# Fitting a nanobody to an archaeal TFIIB cyclin-like domain

How can a few flexible loops cover greasy side chains while satisfying the polar groups beside them? That problem arises on the largely helical surface of a transcription factor TFIIB cyclin-like domain-containing protein from a Nitrososphaeraceae archaeon, where isoleucines, leucines and tyrosines lie among amides and charges.

Target sequence: MPLIDPVKCVLKLANKTGVSEKIKRAGIAYMKQVMDSNASAGRDPMGLAATVLYIACQNYGDRSRSQKYFADAAGISDVTIRNRYQELRRKILVYQHK

Starting nanobody: QVQLVESGGGSVQAGGSLRLSCAASGKTDSIRSFGWFRQAPGKEREGVAALLRLFEITYYADSVKGRFTVSLDNAKNTVYLQMNSLKPEDTALYYCAAQVSRIVVTLNKEEYDYWGQGTQVTVSA

Predicted starting complex, target first:
Amino acid sequence: MPLIDPVKCVLKLANKTGVSEKIKRAGIAYMKQVMDSNASAGRDPMGLAATVLYIACQNYGDRSRSQKYFADAAGISDVTIRNRYQELRRKILVYQHK
Amino acid sequence: QVQLVESGGGSVQAGGSLRLSCAASGKTDSIRSFGWFRQAPGKEREGVAALLRLFEITYYADSVKGRFTVSLDNAKNTVYLQMNSLKPEDTALYYCAAQVSRIVVTLNKEEYDYWGQGTQVTVSA
């Protein structure tokens, strides 16, 4: 059984939540960055997808959808998505190591 | 596949402000970071400010910290450089740059894949 592709999880969740095509494309690009930085290792792909789509929405000015909204759509808890957001930001900041 | 066009340059007296814009077009979804660079006559091109799109993480050269601010409008694919408290030593041709390959905020010009033609900033004493 091959591993679940986190990019496909972003597509599934984007389609379920009806985000714009710009936000969907941004979410895909962000997930690829997360995977390239090894920040995705050992994490549930659907939880990461919810987190990444939340970030994309915030970045494109769609503040109508909360972390809870994406958590519910992805079938995870509010606590899970909040922890993934903070963890991902920390890992990306550590990756920058200047 | 990515085009960058700078605007907003000009002449200003020391202490003044300018806001540079860099409009990106083409395969803009692939862009991971933007950078602002500058080159004064007879000098090497140097990094001024950079922004990583994911989490909008920024980094500045020591010479401009507190005076310059980089920002991004994702919907417009436009990155800005707000330059305040300008000094004659800020006089240079300012370039916008983009990179599509790494997840870093960096002032290393060799990390950037695409470049604009530049916009001139002249600060008189």

All structures and outcomes here are computed, so real binding may differ. Numbering runs sequentially along each chain, without an antibody numbering scheme. Every replacement is in the nanobody, whose binding loops are CDR1, CDR2 and CDR3. Each variant is compared with the parent, the best design so far.

## 1. F55I, I57Y and I103P

What follows from F55I and I57Y in CDR2 with I103P in CDR3?

Prediction: The variant ranks far lower, with no reliable pose. The parent's Phe55 nestles against target Ile55, Tyr85, Leu88, Arg89 and Ile92, while its Ile57 meets target Leu93. Its Ile103 makes a backbone hydrogen bond to target Gln96, which proline, lacking an amide hydrogen, might disrupt. No single replacement can be blamed.

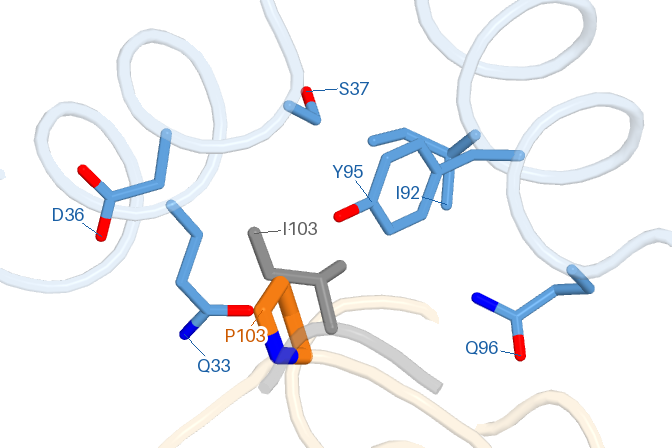
I103P on the parent's pose near target Gln33, Ile92 and Gln96, with the old side chain gray, the new orange and target residues blue. In every panel, a dashed line is a polar contact in that particular model; only those that persist from model to model count as bonds in the text.

## 2. V104K

How does V104K in CDR3 fare?

Prediction: It comes out ahead and becomes the parent. Valine only grazes target Tyr95 and Gln96. Lysine lies against both and hydrogen-bonds to the backbone of target Lys98, so its reach probably helps.

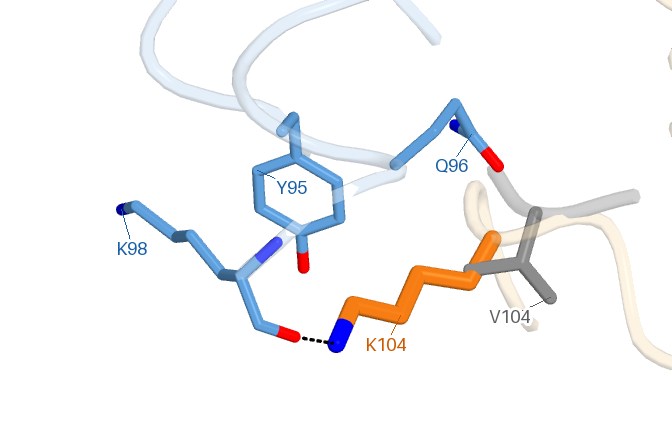
V104K beside target Tyr95, Gln96 and Lys98.

## 3. R32Y and F55L

What if R32Y in CDR1 accompanies F55L?

Prediction: The pair ranks lower. Tyr32 keeps contact with target Gln33 and reaches target Tyr30, but gives up arginine's salt bridge to target Asp36. Leu55 retains phenylalanine's partners and adds a backbone hydrogen bond to target Arg89. Neighboring contacts also shift, leaving the cause unclear.

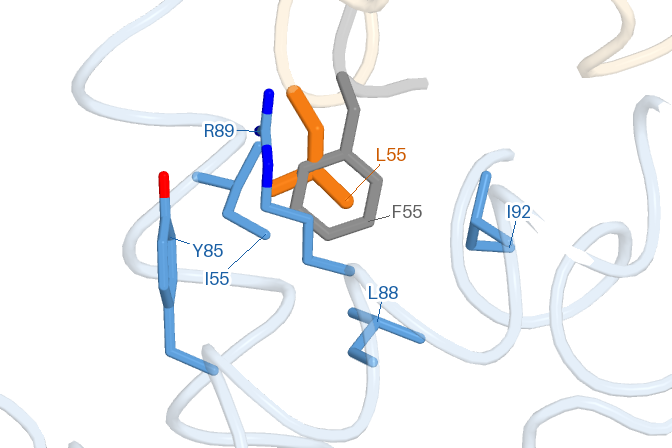
F55L among target Ile55, Tyr85, Leu88, Arg89 and Ile92.

## 4. R32Y and I103L

Does R32Y with I103L change the ranking?

Prediction: It stays about level, and the parent remains. The salt bridge to target Asp36 disappears again, suggesting it is dispensable. Leu103 trades target Tyr95 for Ile92 while keeping Gln33, Ser37 and the bond to Gln96.

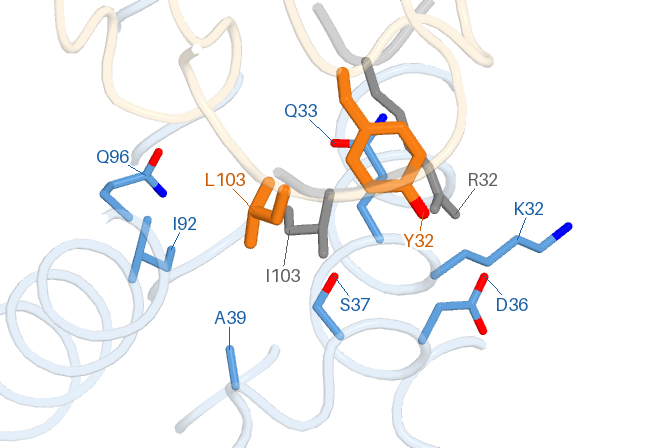
I103L and R32Y near target Gln33, Asp36, Ser37 and Ile92.

## 5. F55L, I57L and E111D

How do F55L and I57L combine with E111D in CDR3?

Prediction: The result is a large predicted loss. Leu55 holds target Arg89 and Ile92 but leaves Ile55, Tyr85 and Leu88, while Leu57 adds target Ile92 to Leu93. Position 111 makes no lasting contact either way. Thinner hydrophobic packing may contribute, but no replacement is isolated.

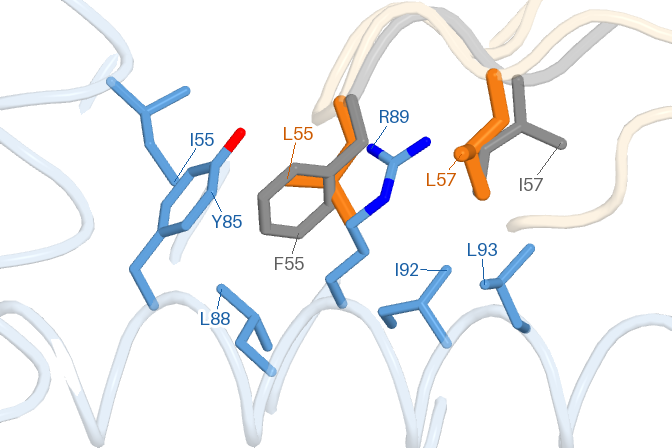
F55L and I57L beside target Ile55, Arg89, Ile92 and Leu93.

## 6. I103L

What does I103L do alone?

Prediction: The ranking hardly moves, and the parent stays. Leucine leaves target Ser37 and Tyr95 for Ile92, preserving Gln33 and the bond to Gln96. The two isomers seem comparably suited here.

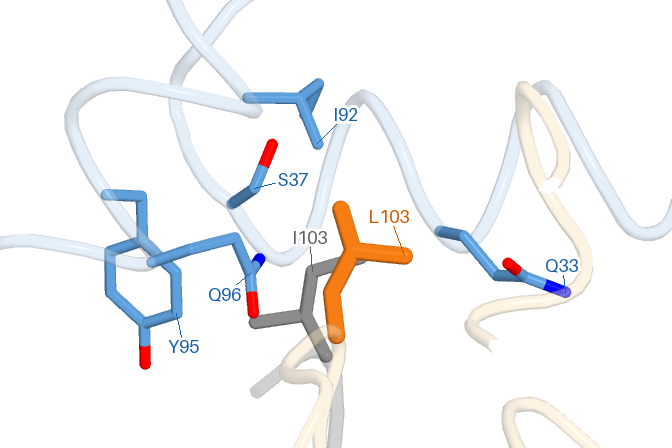
I103L near target Gln33, Ser37, Ile92 and Tyr95.

## 7. R53V, L54I and I103L

What happens when R53V and L54I in CDR2 join I103L?

Prediction: This variant is predicted to bind better and becomes the parent. Val53 exchanges arginine's hydrogen bond to target Tyr60 for packing against target Tyr30. Ile54 keeps target Tyr30 and Ile92 but leaves Gln33 and Ile55. Both new CDR2 residues hydrogen-bond through their backbones to target Asn59. Since I103L alone is neutral, this pair probably supplies the gain.

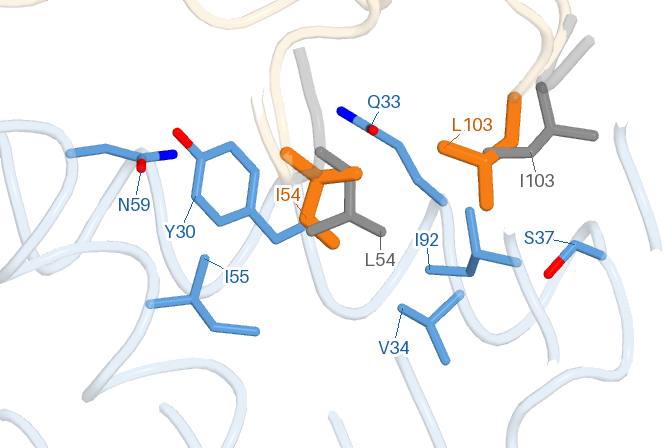
I103L and L54I near target Tyr30, Gln33, Asn59 and Ile92.

## 8. I54Q and L103H

Where do the polar replacements I54Q and L103H lead?

Prediction: The variant falls far behind, without a dependable pose. The parent's Ile54 and Leu103 both cover target Ile92, and burying polar groups there is plausibly costly.

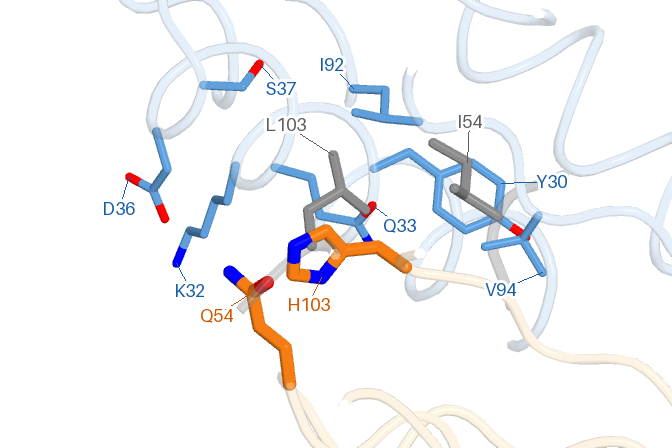
L103H and I54Q near target Tyr30, Gln33 and Ile92.

## 9. F55Y and K104N

What is the effect of F55Y with K104N?

Prediction: It ranks far lower, and its placement is uncertain. Tyrosine would add a hydroxyl to the largely greasy patch around target Leu88, while asparagine shortens the side chain lying against target Gln96. Either could matter.

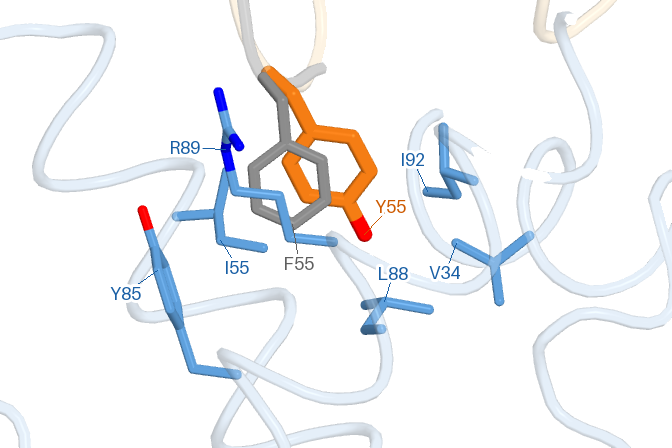
F55Y on the parent's pose among target Ile55, Tyr85, Leu88 and Ile92.

## 10. K104T

How does K104T compare?

Prediction: It roughly ties with the parent, which is retained. Lysine rests on target Gln96, whereas threonine only brushes target Tyr95, Gln96 and His97. This parent apparently depends little on the lysine.

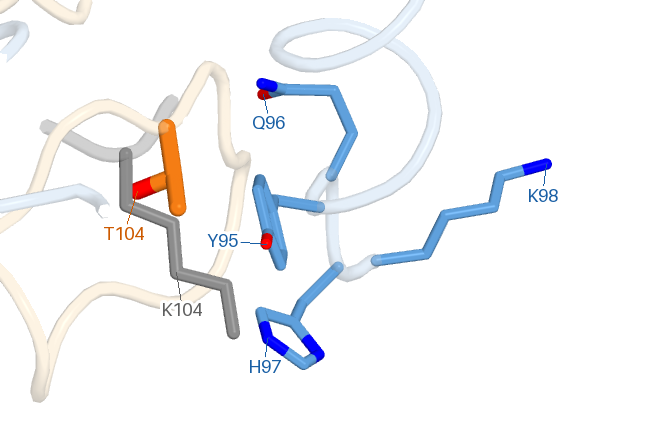
K104T beside target Tyr95, Gln96, His97 and Lys98.

## 11. V53A and K104T

What if V53A is made along with K104T?

Prediction: The pair comes out behind. Ala53 keeps the backbone bond to target Asn59 but loses target Tyr30, and Thr104 meets target Tyr95 instead of Gln96. With K104T neutral alone, the smaller residue at 53 is the likely cause.

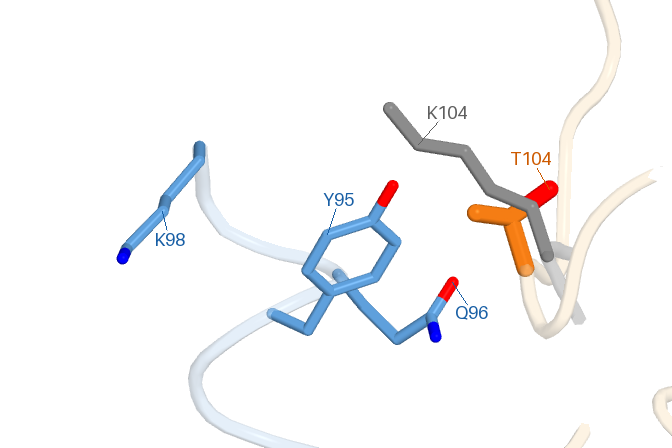
K104T near target Tyr95, Gln96 and Lys98.

## 12. K104I

What comes of K104I?

Prediction: There is no appreciable change, so lysine stays. Isoleucine contacts target Tyr95 as well as Gln96, while the nanobody's Ile54 loses its bond to target Asn59. Positive charge at 104 appears optional.

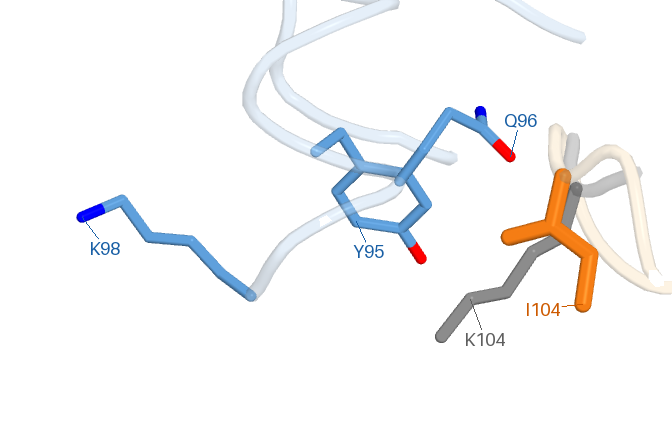
K104I beside target Tyr95, Gln96 and Lys98.

## 13. D29T, L52R and F55T

How does D29T in CDR1 fare with L52R and F55T in CDR2?

Prediction: The predicted loss is large, and no convincing pose emerges. Thr29 cannot form aspartate's salt bridge to target Arg25. Arg52 introduces charge where leucine grazes target Ile92 and Gln96, and Thr55 offers far less hydrophobic surface than phenylalanine. Their effects cannot be separated.

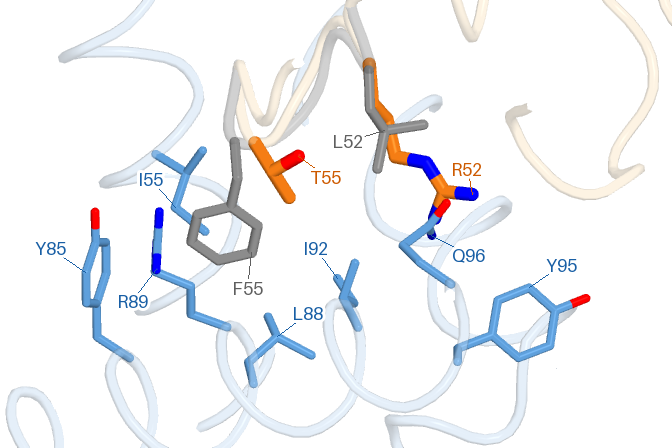
F55T and L52R on the parent's pose near target Leu88, Ile92 and Gln96.

## 14. I31L, F55I and L103R

What results from I31L in CDR1 with F55I and L103R?

Prediction: The variant is predicted to bind much worse. Leu31 loses a faint contact with target Gln33, and position 55 loses target Ile55. Arg103 abandons leucine's packing and the bond to target Gln96, suggesting that a long, charged side chain fits poorly, though it is not tested alone.

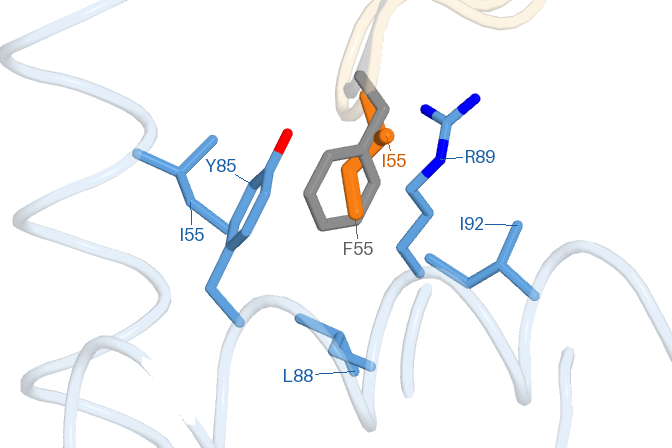
F55I among target Ile55, Tyr85, Leu88, Arg89 and Ile92.

## 15. F55A

What does F55A do by itself?

Prediction: It ranks far lower. Alanine only skims target Arg89 and Ile92 and loses phenylalanine's other partners. A methyl group seems too small to cover this patch.

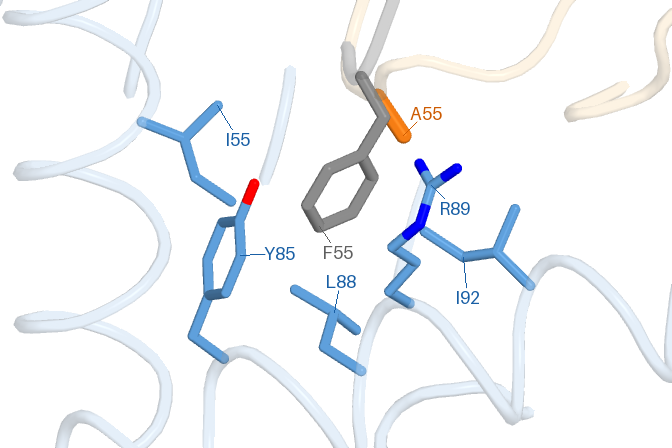
F55A beside target Ile55, Tyr85, Leu88, Arg89 and Ile92.

## 16. V53L

How does one extra carbon, V53L, affect the design?

Prediction: It brings a large predicted loss. Leucine preserves the backbone bond to target Asn59 but, like alanine, loses target Tyr30. Valine's compact, branched shape seems to matter more than greasiness alone.

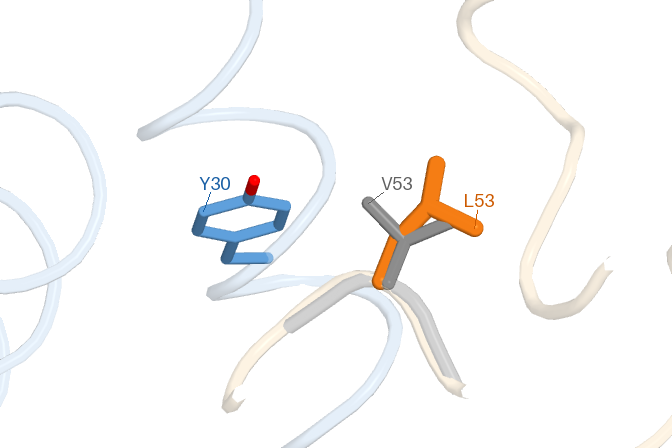
V53L beside target Tyr30.

## 17. F55S and V105P

What happens with F55S and, in CDR3, V105P?

Prediction: The pair ranks far lower and has no trustworthy pose. Serine removes the ring from the hydrophobic patch, and proline may disturb the backbone bond from Val105 to target Gln96.

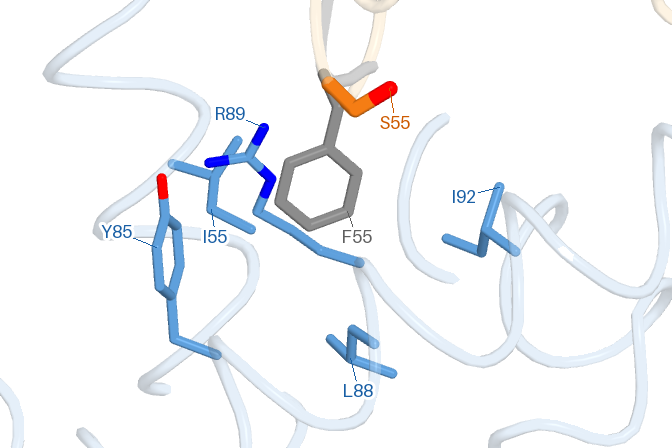
F55S near target Ile55, Tyr85, Leu88, Arg89 and Ile92.

## 18. R32Y and F55L

How do R32Y and F55L fare in the current parent?

Prediction: They come out ahead and are carried forward. Tyr32 rests on target Gln33, to which the nanobody's Ile31 gains a backbone hydrogen bond. Leu55 contacts target Ile55, Arg89 and Ile92 but leaves Tyr85 and Leu88. The salt bridges to target Asp36 and Arg25 vanish. Contacts do not fully explain the gain, but the reversal from variant 3 suggests that the intervening replacements at 53, 54 and 103 alter the fit.

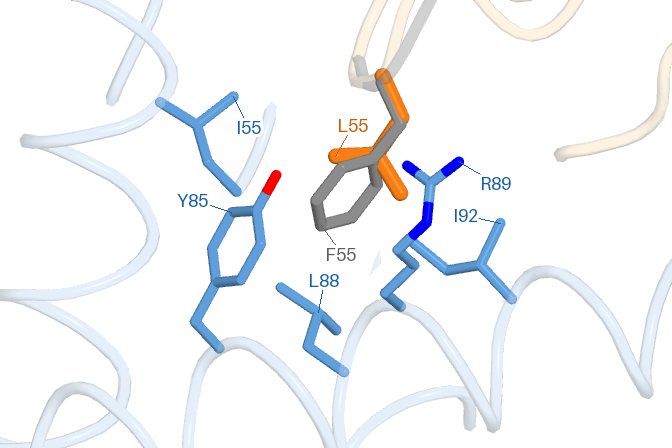
F55L among target Ile55, Tyr85, Leu88, Arg89 and Ile92.

## 19. Y32F and L103V

What follows from trimming two side chains with Y32F and L103V?

Prediction: The variant falls far behind. Phe32 still meets target Gln33, but the nanobody's Ile31 loses its bond there. Val103 swaps target Ile92 for Gln33, and Lys104 shifts from target Gln96 to Tyr95. Asp29 regains its salt bridge to target Arg25 without rescuing the design. Either replacement could be responsible.

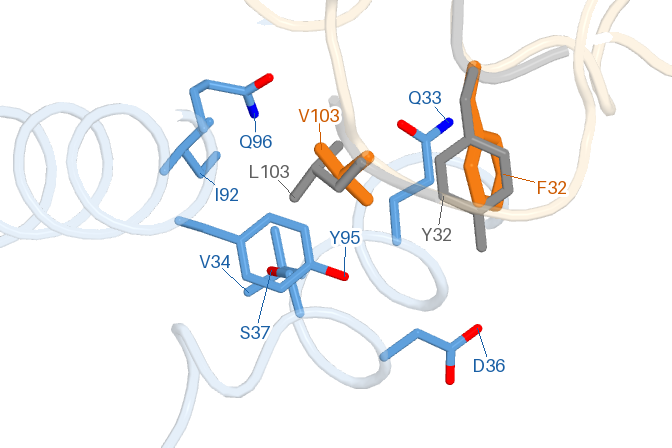
L103V and Y32F near target Gln33, Ser37, Ile92 and Tyr95.

## What this target wants

Variant 18 is the best overall, carrying R32Y, R53V, L54I, F55L, I103L and V104K. It ranks far above the start, with a confidently modelled interface.

Final nanobody: QVQLVESGGGSVQAGGSLRLSCAASGKTDSIYSFGWFRQAPGKEREGVAALLVILEITYYADSVKGRFTVSLDNAKNTVYLQMNSLKPEDTALYYCAAQVSRLKVTLNKEEYDYWGQGTQVTVSA

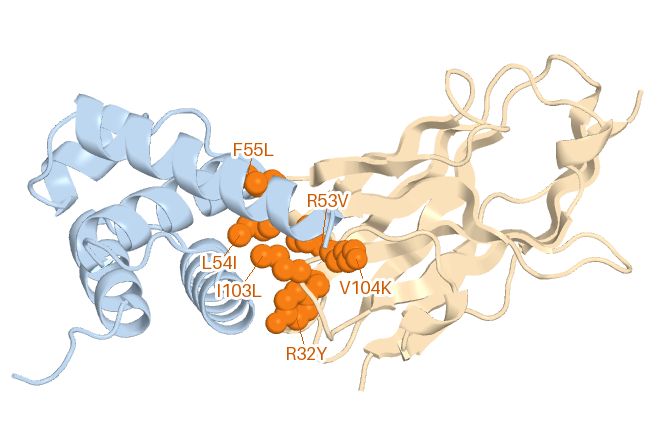
The final complex, with the target pale blue, the nanobody pale orange and side chains that differ from the start as orange spheres.

The predictions favor hydrophobic side chains around target Ile92: isoleucine at nanobody position 54, leucine or phenylalanine at 55 depending on its neighbors, and leucine or isoleucine at 103. Valine at 53 suits target Tyr30. Backbone hydrogen bonds frame this core, from positions 53 and 54 to target Asn59, from 103 and 105 to target Gln96, and from 31 to target Gln33. Tyrosine at 32 works alongside Leu55 in the final design, where the starting salt bridges appear unnecessary. Position 104 accepts lysine, threonine or isoleucine.

The predictions argue against alanine at 55 and against alanine or leucine at 53. Polar residues at 54, 55 or 103, prolines at 103 or 105, and Phe32 paired with Val103 also look unfavorable, although that evidence comes only from combined replacements.